Antibody mutations against a Eubacteriales protein

The target is the large polyvalent protein associated domain-containing protein from Eubacteriales.

Target sequence: MKLEYITPVVGTVYRNRNGNLYLCTSVEKRPMPCETTATFQRIPDGWTLTAHGIMQYESDEEIVWGYSVNGHWPPLA

Starting antibody Fv, numbered sequentially along each chain: VH: QVQLVQSGAEVKKPGASVKVSCKAFGYTFTDYQMHWVRQAPGQGLEWVGWIVPLVGLTRYAQKFQGRVTMTRDTSISTAYMELSRLRSDDTAVYYCARVKITNIYTGFDYWGQGTMVTVSS VL: DIQMTQSPSSVSASVGDRVTIACQASQSVRRRLNWYQQRPGKAPQLLIYKASRLKSGVPSRFSGSGSGTDFTLTINSLQPEDFATYYCQQSQSDRYTFGGGTKLEIK

This is the structural model for those sequences.
Amino acid sequence: MKLEYITPVVGTVYRNRNGNLYLCTSVEKRPMPCETTATFQRIPDGWTLTAHGIMQYESDEEIVWGYSVNGHWPPLA
Amino acid sequence: QVQLVQSGAEVKKPGASVKVSCKAFGYTFTDYQMHWVRQAPGQGLEWVGWIVPLVGLTRYAQKFQGRVTMTRDTSISTAYMELSRLRSDDTAVYYCARVKITNIYTGFDYWGQGTMVTVSS
Amino acid sequence: DIQMTQSPSSVSASVGDRVTIACQASQSVRRRLNWYQQRPGKAPQLLIYKASRLKSGVPSRFSGSGSGTDFTLTINSLQPEDFATYYCQQSQSDRYTFGGGTKLEIK
């Protein structure tokens, strides 16, 4: 079973290996896949973060990332 | 019994706006993206954009950026597409179609019946 | 944006024939390619997803193949109900695109 760097798709909900569901809201694609970043919003509470080094198992189910930054609650609508 | 029911046909003049609705039945509205696809008479399918009803996130095809707005009302399981500054070449049937938010690669499994929008002087 | 090119734009065939329709992407879409059938006056219907997976209820005479940039839809032993327009569609990007369509007509 292999982890590979991926570029997440905006509008898709992924399950992280930490057990939480995350909606991908933006992606900054880089020439080196390990440098690609994406913004995720956790379901259902809306905790938002920027993930670096997004990887996925070959099964196309779970993602994991190297680290995340800029965790925050989104503005109340 | 999944069903997508769209609003009725519209006739508009150039420069006007149109707002088409798509009401979802038989499934959890927020588990799916809602896409809009149009087809001019005798022409192919053209993707317009999507909305994620769960949070209101949208993405539009580049040619429609600035003229299209997609919204939703989750309390009535309804998605909307508004197209402004209409031109005669916006004459088309507009379809809504869903895709599962957790598996966007499985294609559009259900489509609305289509809404004819006619733009003529 | 990822451009999808279908060929041929139209094809004439007889009942019982085997038909192959091609779809080419301007960059890799991996296996994230769907095929739809549209009969005149009706909404499109999903035939194949993820390049080769048949949607439930689709006859086995339909098959899809390919990955990356080059894809084919094959219809074995055409039936009268198969005369329709066929579209490929990529879901690799967050902005979907369709091919231009291939109209399958009775010879």

All structures and effects on binding come from computational prediction, not measurement.

Candidate 1. Problem: Heavy-chain Val55, in CDR-H2, rests against target Leu23. What does Val55 to Trp do? Solution: It is predicted to weaken binding greatly and is dropped. No reliable complex emerges, perhaps because the indole is too large for the space.

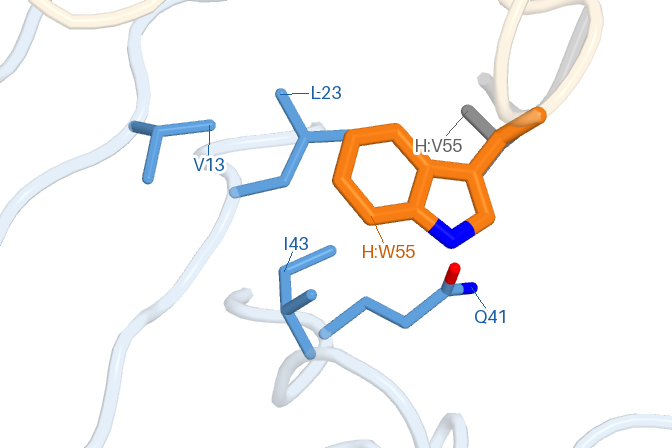
Heavy-chain Val55 to Trp, overlaid on the earlier pose, with the old side chain gray, the new one orange and target Val13, Leu23, Gln41 and Ile43 blue. Here and below, any dashes link polar atoms that lie close in one sampled model; the text goes by what most predictions agree on, which may be fewer bonds.

Candidate 2. Problem: Heavy-chain Thr102, in CDR-H3, lies against Val13 on a target strand. How does Thr102 to Ile fare? Solution: This mutation is predicted to boost binding and is kept. Isoleucine meets the same valine, and probably suits that nonpolar partner better than a side chain bearing a hydroxyl.

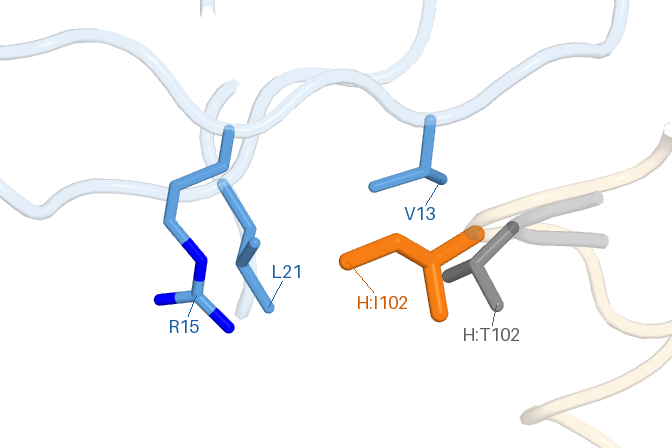
Heavy-chain Thr102 to Ile, with target Val13, Arg15 and Leu21.

Candidate 3. Problem: Heavy-chain Ile101 packs against target Val13, and their backbones share a hydrogen bond. What follows from Ile101 to Glu? Solution: It is predicted to be severely damaging, so candidate 2 remains the best design so far. The antibody cannot be placed reliably, possibly because burying a charge beside valine is costly.

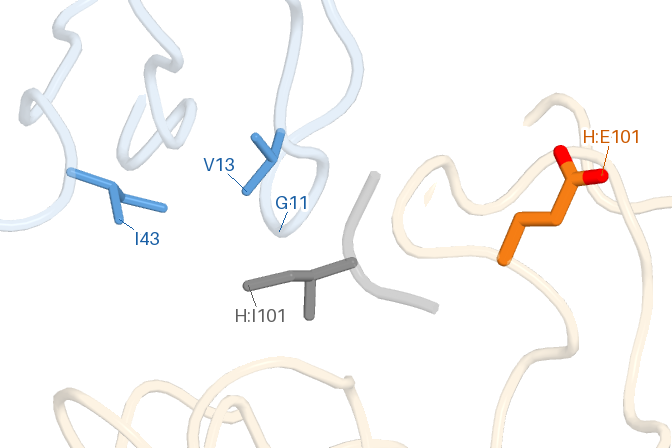
Heavy-chain Ile101 to Glu, overlaid on the earlier pose, with target Gly11, Val13 and Ile43.

Candidate 4. Problem: Heavy-chain Leu57, in CDR-H2, only grazes target Val10, Gly11, Cys24 and Thr25. What is the effect of Leu57 to Val? Solution: It is predicted to diminish binding sharply and is discarded. No dependable pose remains. The shorter, beta-branched valine may fit the loop poorly, but such light contacts do not explain the size of the loss.

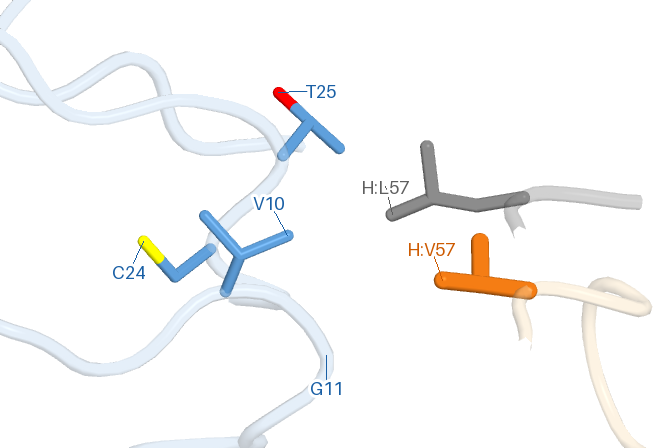
Heavy-chain Leu57 to Val, with target Val10, Gly11, Cys24 and Thr25.

Candidate 5. Problem: Heavy-chain Trp50 covers target Val10 and Gly11, while light-chain Asp94 brushes target Val9 and Val10. What happens with Trp50 to Tyr plus Asp94 to Tyr? Solution: The pair is predicted to weaken binding greatly, and neither mutation is kept. The bound arrangement becomes uncertain. Losing the broad indole over glycine may matter, but the two effects cannot be separated.

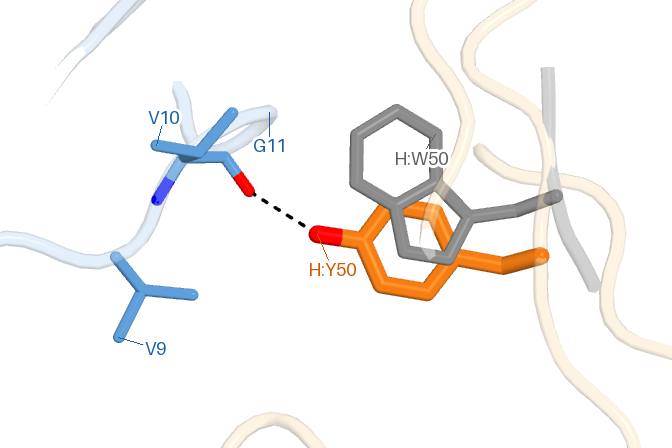
Heavy-chain Trp50 to Tyr, with target Val9, Val10 and Gly11.

Candidate 6. Problem: Heavy-chain Ile101 holds target Val13, and heavy-chain Tyr105 skims target Val9, Tyr14 and Glu61. How do Ile101 to Tyr and Tyr105 to Val fare together? Solution: They are predicted to be tolerated, with binding about unchanged, so candidate 2 stays. Heavy-chain Tyr101 keeps the packing and backbone bond and reaches target Leu23, while heavy-chain Val105 grazes target Thr12. Heavy-chain Asn103 gains a backbone hydrogen bond with target Val13, but heavy-chain Ile104 loses its packing against target Thr12. These changes may cancel.

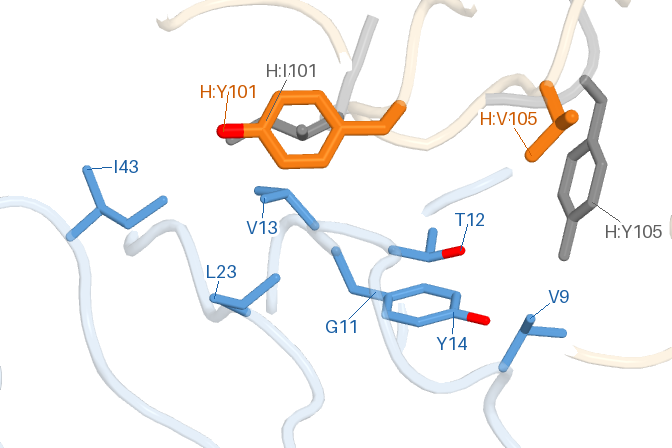
Heavy-chain Ile101 to Tyr and Tyr105 to Val, with target Val9, Thr12, Val13, Tyr14 and Leu23.

Candidate 7. Problem: Light-chain Asp94, in CDR-L3, lightly contacts target Val9 and Val10. What does Asp94 to Glu do? Solution: Predicted binding stays about the same, and aspartate is retained. Glutamate makes the same faint contacts, suggesting room for a longer side chain of the same charge.

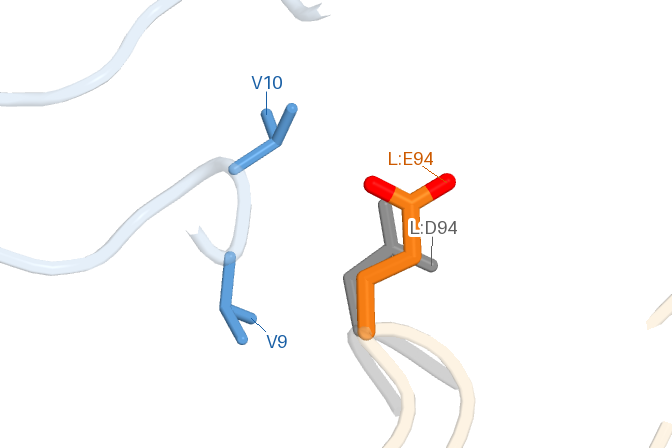
Light-chain Asp94 to Glu, with target Val9 and Val10.

Candidate 8. Problem: Heavy-chain Phe108, at the base of CDR-H3, has no lasting contact with the target. What comes of Phe108 to Arg? Solution: It is predicted to diminish binding and is set aside. Arginine makes no stable contact either, yet the antibody shifts: light-chain Arg30 gains a salt bridge to target Glu4, and heavy-chain Ile104 stops packing against target Thr12. Phenylalanine may support the loop from within.

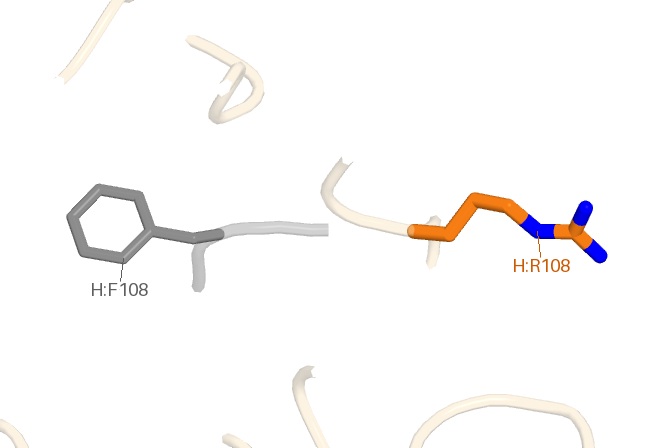
Heavy-chain Phe108 to Arg, with the earlier antibody overlaid on the new pose and no target residue close enough to draw.

Candidate 9. Problem: Heavy-chain Leu57 brushes target Val10, Gly11, Cys24 and Thr25, and light-chain Arg32, in CDR-L1, just reaches target Gln56. What happens with Leu57 to Val plus Arg32 to Pro? Solution: The combination is predicted to be severely damaging and is dropped. No credible pose is found. The valine mutation alone has a similar outcome in candidate 4, so proline's share is unknown.

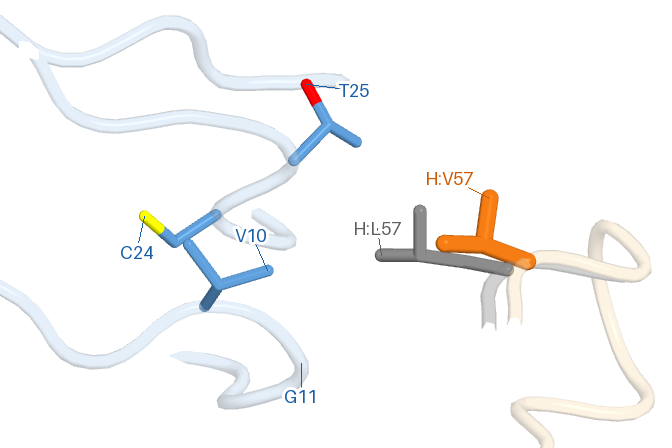
Heavy-chain Leu57 to Val, overlaid on the earlier pose, with target Val10, Gly11, Cys24 and Thr25.

Candidate 10. Problem: Heavy-chain Ile101 sits against target Val13, while heavy-chain Tyr105 grazes target Val9, Tyr14 and Glu61. What do Ile101 to Met and Tyr105 to Val do? Solution: Together they are predicted to strengthen binding, and both join the best design so far. Methionine keeps the packing and backbone bond, the new valine has no lasting contact, and heavy-chain Asn103 adds a backbone hydrogen bond with target Val13. Candidate 6 differs only in having tyrosine at heavy-chain position 101, so flexible methionine seems the better fit of those two. Neither mutation is tested alone.

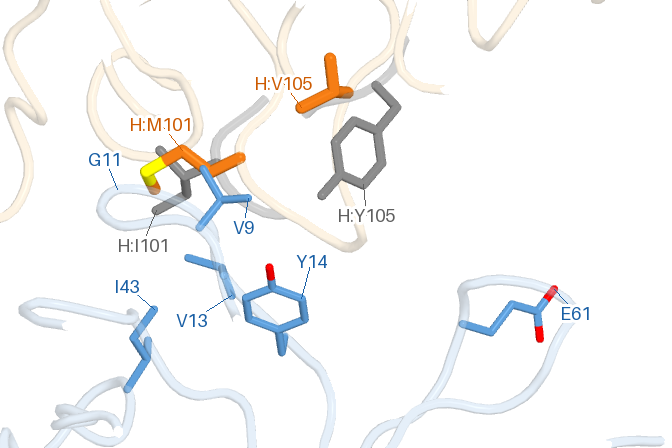
Heavy-chain Ile101 to Met and Tyr105 to Val, with target Val9, Val13, Tyr14, Ile43 and Glu61.

Candidate 11. Problem: Heavy-chain Val52 skims target Gly11 and Leu23, and heavy-chain Leu57 now rests on target Thr25. How does Val52 to Ala with Leu57 to Tyr fare? Solution: The pair is predicted to diminish binding greatly, so candidate 10 stays. No reliable complex forms in the model. Alanine may leave a gap, or tyrosine may crowd CDR-H2.

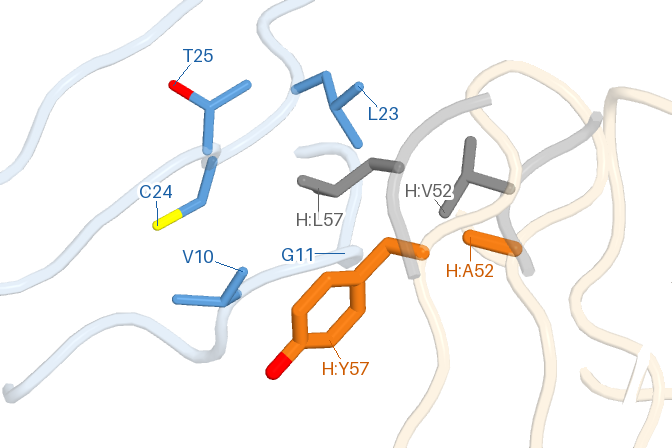
Heavy-chain Val52 to Ala and Leu57 to Tyr, with target Val10, Gly11, Leu23, Cys24 and Thr25.

Candidate 12. Problem: With heavy-chain Leu57 against target Thr25, what does Leu57 to Tyr do alone? Solution: It is predicted to weaken binding sharply and is rejected. The pose is again uncertain, even with heavy-chain Val52 intact. Since both smaller valine and larger tyrosine fare badly, leucine's particular shape probably matters.

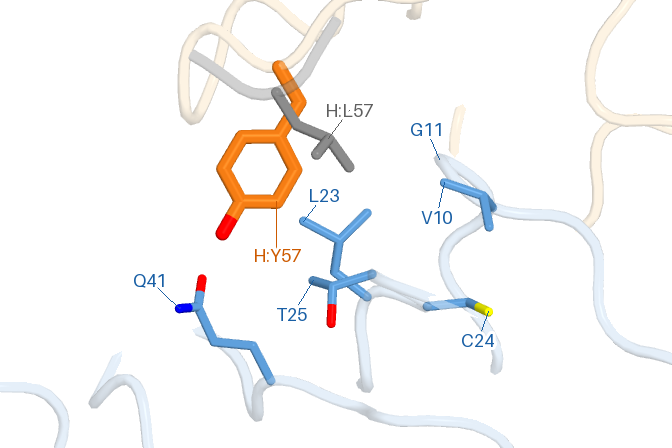
Heavy-chain Leu57 to Tyr, with target Val10, Gly11, Leu23, Thr25 and Gln41.

Candidate 13. Problem: Heavy-chain Ile104, in CDR-H3, leans on target Thr12. What follows from Ile104 to Thr? Solution: It is predicted to be advantageous and is carried forward. Threonine preserves the packing and adds a hydrogen bond to target Thr12, although heavy-chain Leu57 loses its packing against target Thr25. A branched side chain with a hydroxyl likely matches this partly polar spot.

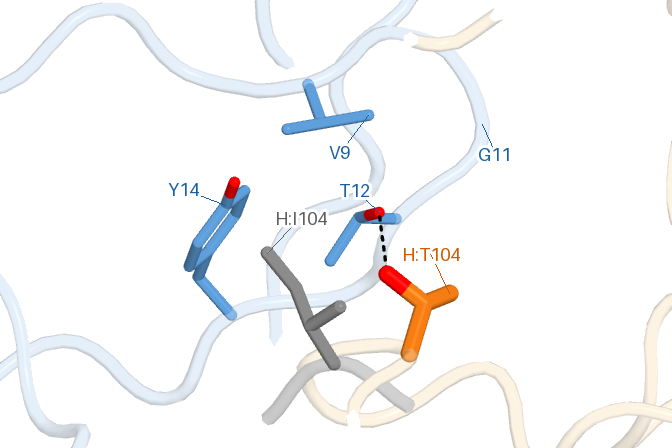
Heavy-chain Ile104 to Thr, with target Val9, Gly11, Thr12 and Tyr14.

Candidate 14. Problem: Light-chain Asp94 now packs against target Val10. What is the effect of Asp94 to Asn? Solution: This mutation is predicted to diminish binding, so aspartate stays. Asparagine only brushes target Val9 and Val10, and heavy-chain Ile102 loses its packing against target Val13. Because glutamate is tolerated, negative charge may matter, though the contacts reveal no charged partner.

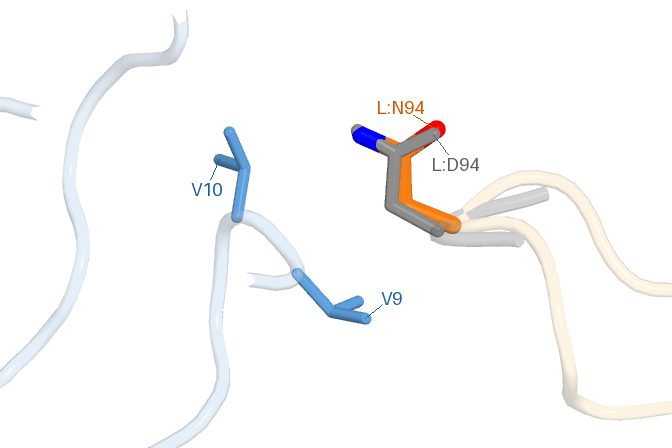
Light-chain Asp94 to Asn, with target Val9 and Val10.

Candidate 15. Problem: Heavy-chain Ile102 lies against target Val13. What does Ile102 to Thr do? Solution: The reversal is predicted to weaken binding and is not kept. Threonine merely grazes target Thr12 and Val13, and heavy-chain Val52 loses its packing against target Gly11. As in candidate 2, a nonpolar side chain appears to suit this position.

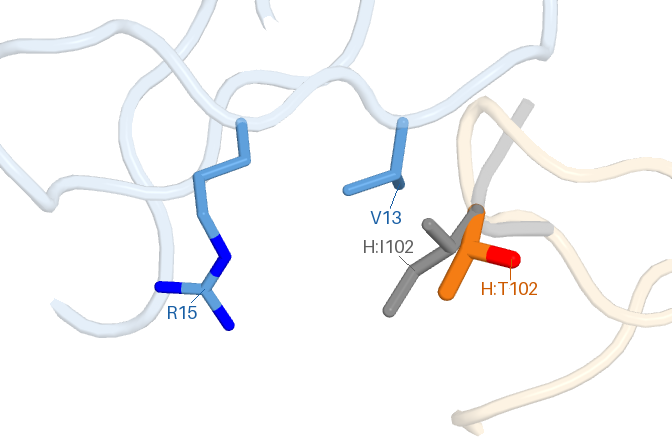
Heavy-chain Ile102 to Thr, with target Val13 and Arg15.

Candidate 16. Problem: Heavy-chain Gln33, in CDR-H1, hydrogen-bonds to the backbone of target Gly11, and light-chain Asp94 rests on target Val10. What happens with Gln33 to Asn plus Asp94 to Val? Solution: They are predicted to be severely damaging, and both are dropped. No dependable pose emerges. The shorter amide may miss the backbone, or the lost charge may matter, but neither cause is isolated.

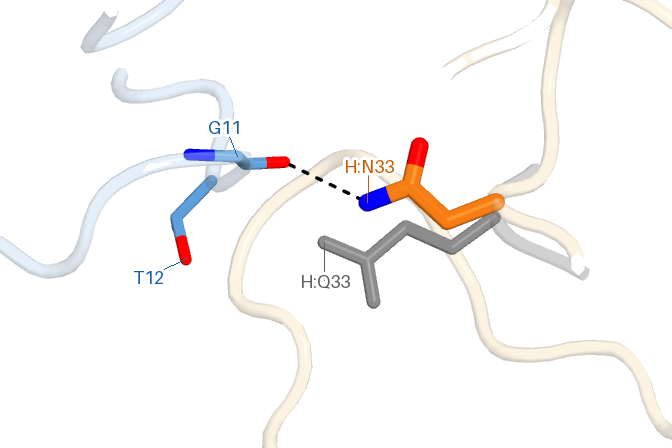
Heavy-chain Gln33 to Asn, with target Gly11 and Thr12.

Candidate 17. Problem: Heavy-chain Gln33 bonds to the backbone of target Gly11. How does Gln33 to Glu fare? Solution: It is predicted to diminish binding greatly, so glutamine stays. The antibody's placement becomes unreliable. Glutamate has a similar shape but lacks the amide hydrogen-bond donor, which a target backbone carbonyl probably needs.

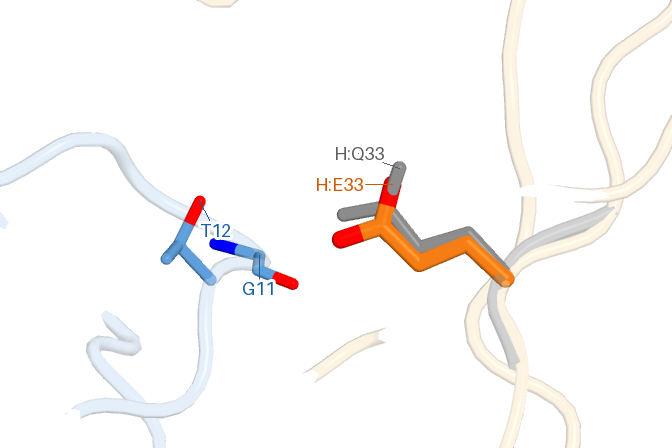
Heavy-chain Gln33 to Glu, overlaid on the earlier pose, with target Gly11 and Thr12.

Candidate 18. Problem: Heavy-chain Thr104 both packs against and hydrogen-bonds to target Thr12. What comes of Thr104 to Asp? Solution: The mutation is predicted to weaken binding and is discarded. Aspartate holds no lasting target contact, perhaps because it lacks threonine's methyl and hydroxyl and its charge favors water.

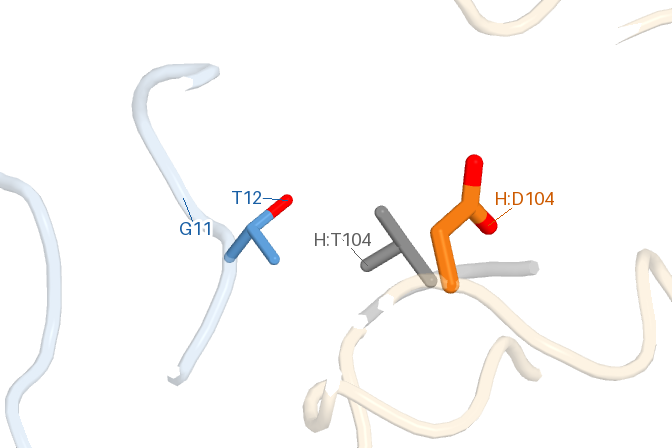
Heavy-chain Thr104 to Asp, with target Gly11 and Thr12.

The best design overall is candidate 13, which is predicted to bind far better than the start. It carries heavy-chain Ile101 to Met, Thr102 to Ile, Ile104 to Thr and Tyr105 to Val, and its interface is modelled with confidence.

Final sequence: VH: QVQLVQSGAEVKKPGASVKVSCKAFGYTFTDYQMHWVRQAPGQGLEWVGWIVPLVGLTRYAQKFQGRVTMTRDTSISTAYMELSRLRSDDTAVYYCARVKMINTVTGFDYWGQGTMVTVSS VL: DIQMTQSPSSVSASVGDRVTIACQASQSVRRRLNWYQQRPGKAPQLLIYKASRLKSGVPSRFSGSGSGTDFTLTINSLQPEDFATYYCQQSQSDRYTFGGGTKLEIK

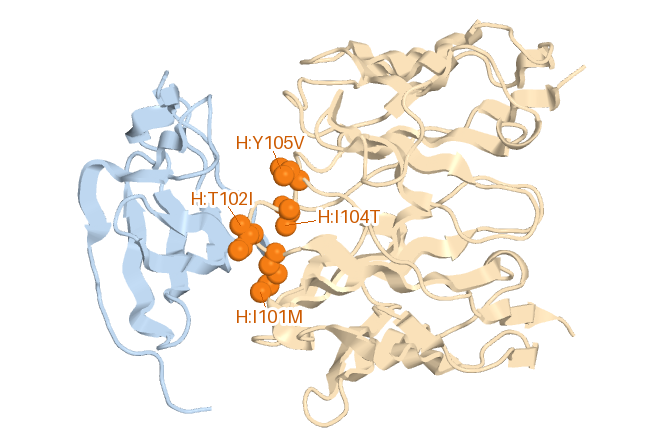
The whole final complex, with the target pale blue, the antibody pale orange and side chains that differ from the start as orange spheres.

The predictions favor a binder that grips the target strand from Gly11 to Val13. Heavy-chain Met101 and Asn103 pair with the backbone of target Val13, while nonpolar heavy-chain Met101 and Ile102 pack against that residue. The methionine is favored alongside heavy-chain Val105. Target Thr12 is best matched by a small hydroxyl-bearing side chain at heavy-chain position 104, and target Gly11 by the neutral amide of heavy-chain Gln33.

Around this strand, the predictions favor hydrophobic cover from heavy-chain Trp50, Val52, Leu54 and Val55 over target Val10, Gly11, Ile43 and Leu23, plus an acidic residue at light-chain position 94. In the final model, light-chain Arg30 and Lys50 form salt bridges with target Glu4 and Glu61, respectively, and heavy-chain Asn103 also bonds to target Glu61, though no candidate mutates these three antibody residues.

In the heavy chain, the predictions argue against negative charge at positions 33, 101 and 104, a bulky ring at 55, valine or tyrosine in place of Leu57, and arginine in place of Phe108. Those last two positions appear to matter despite making little or no contact with the target.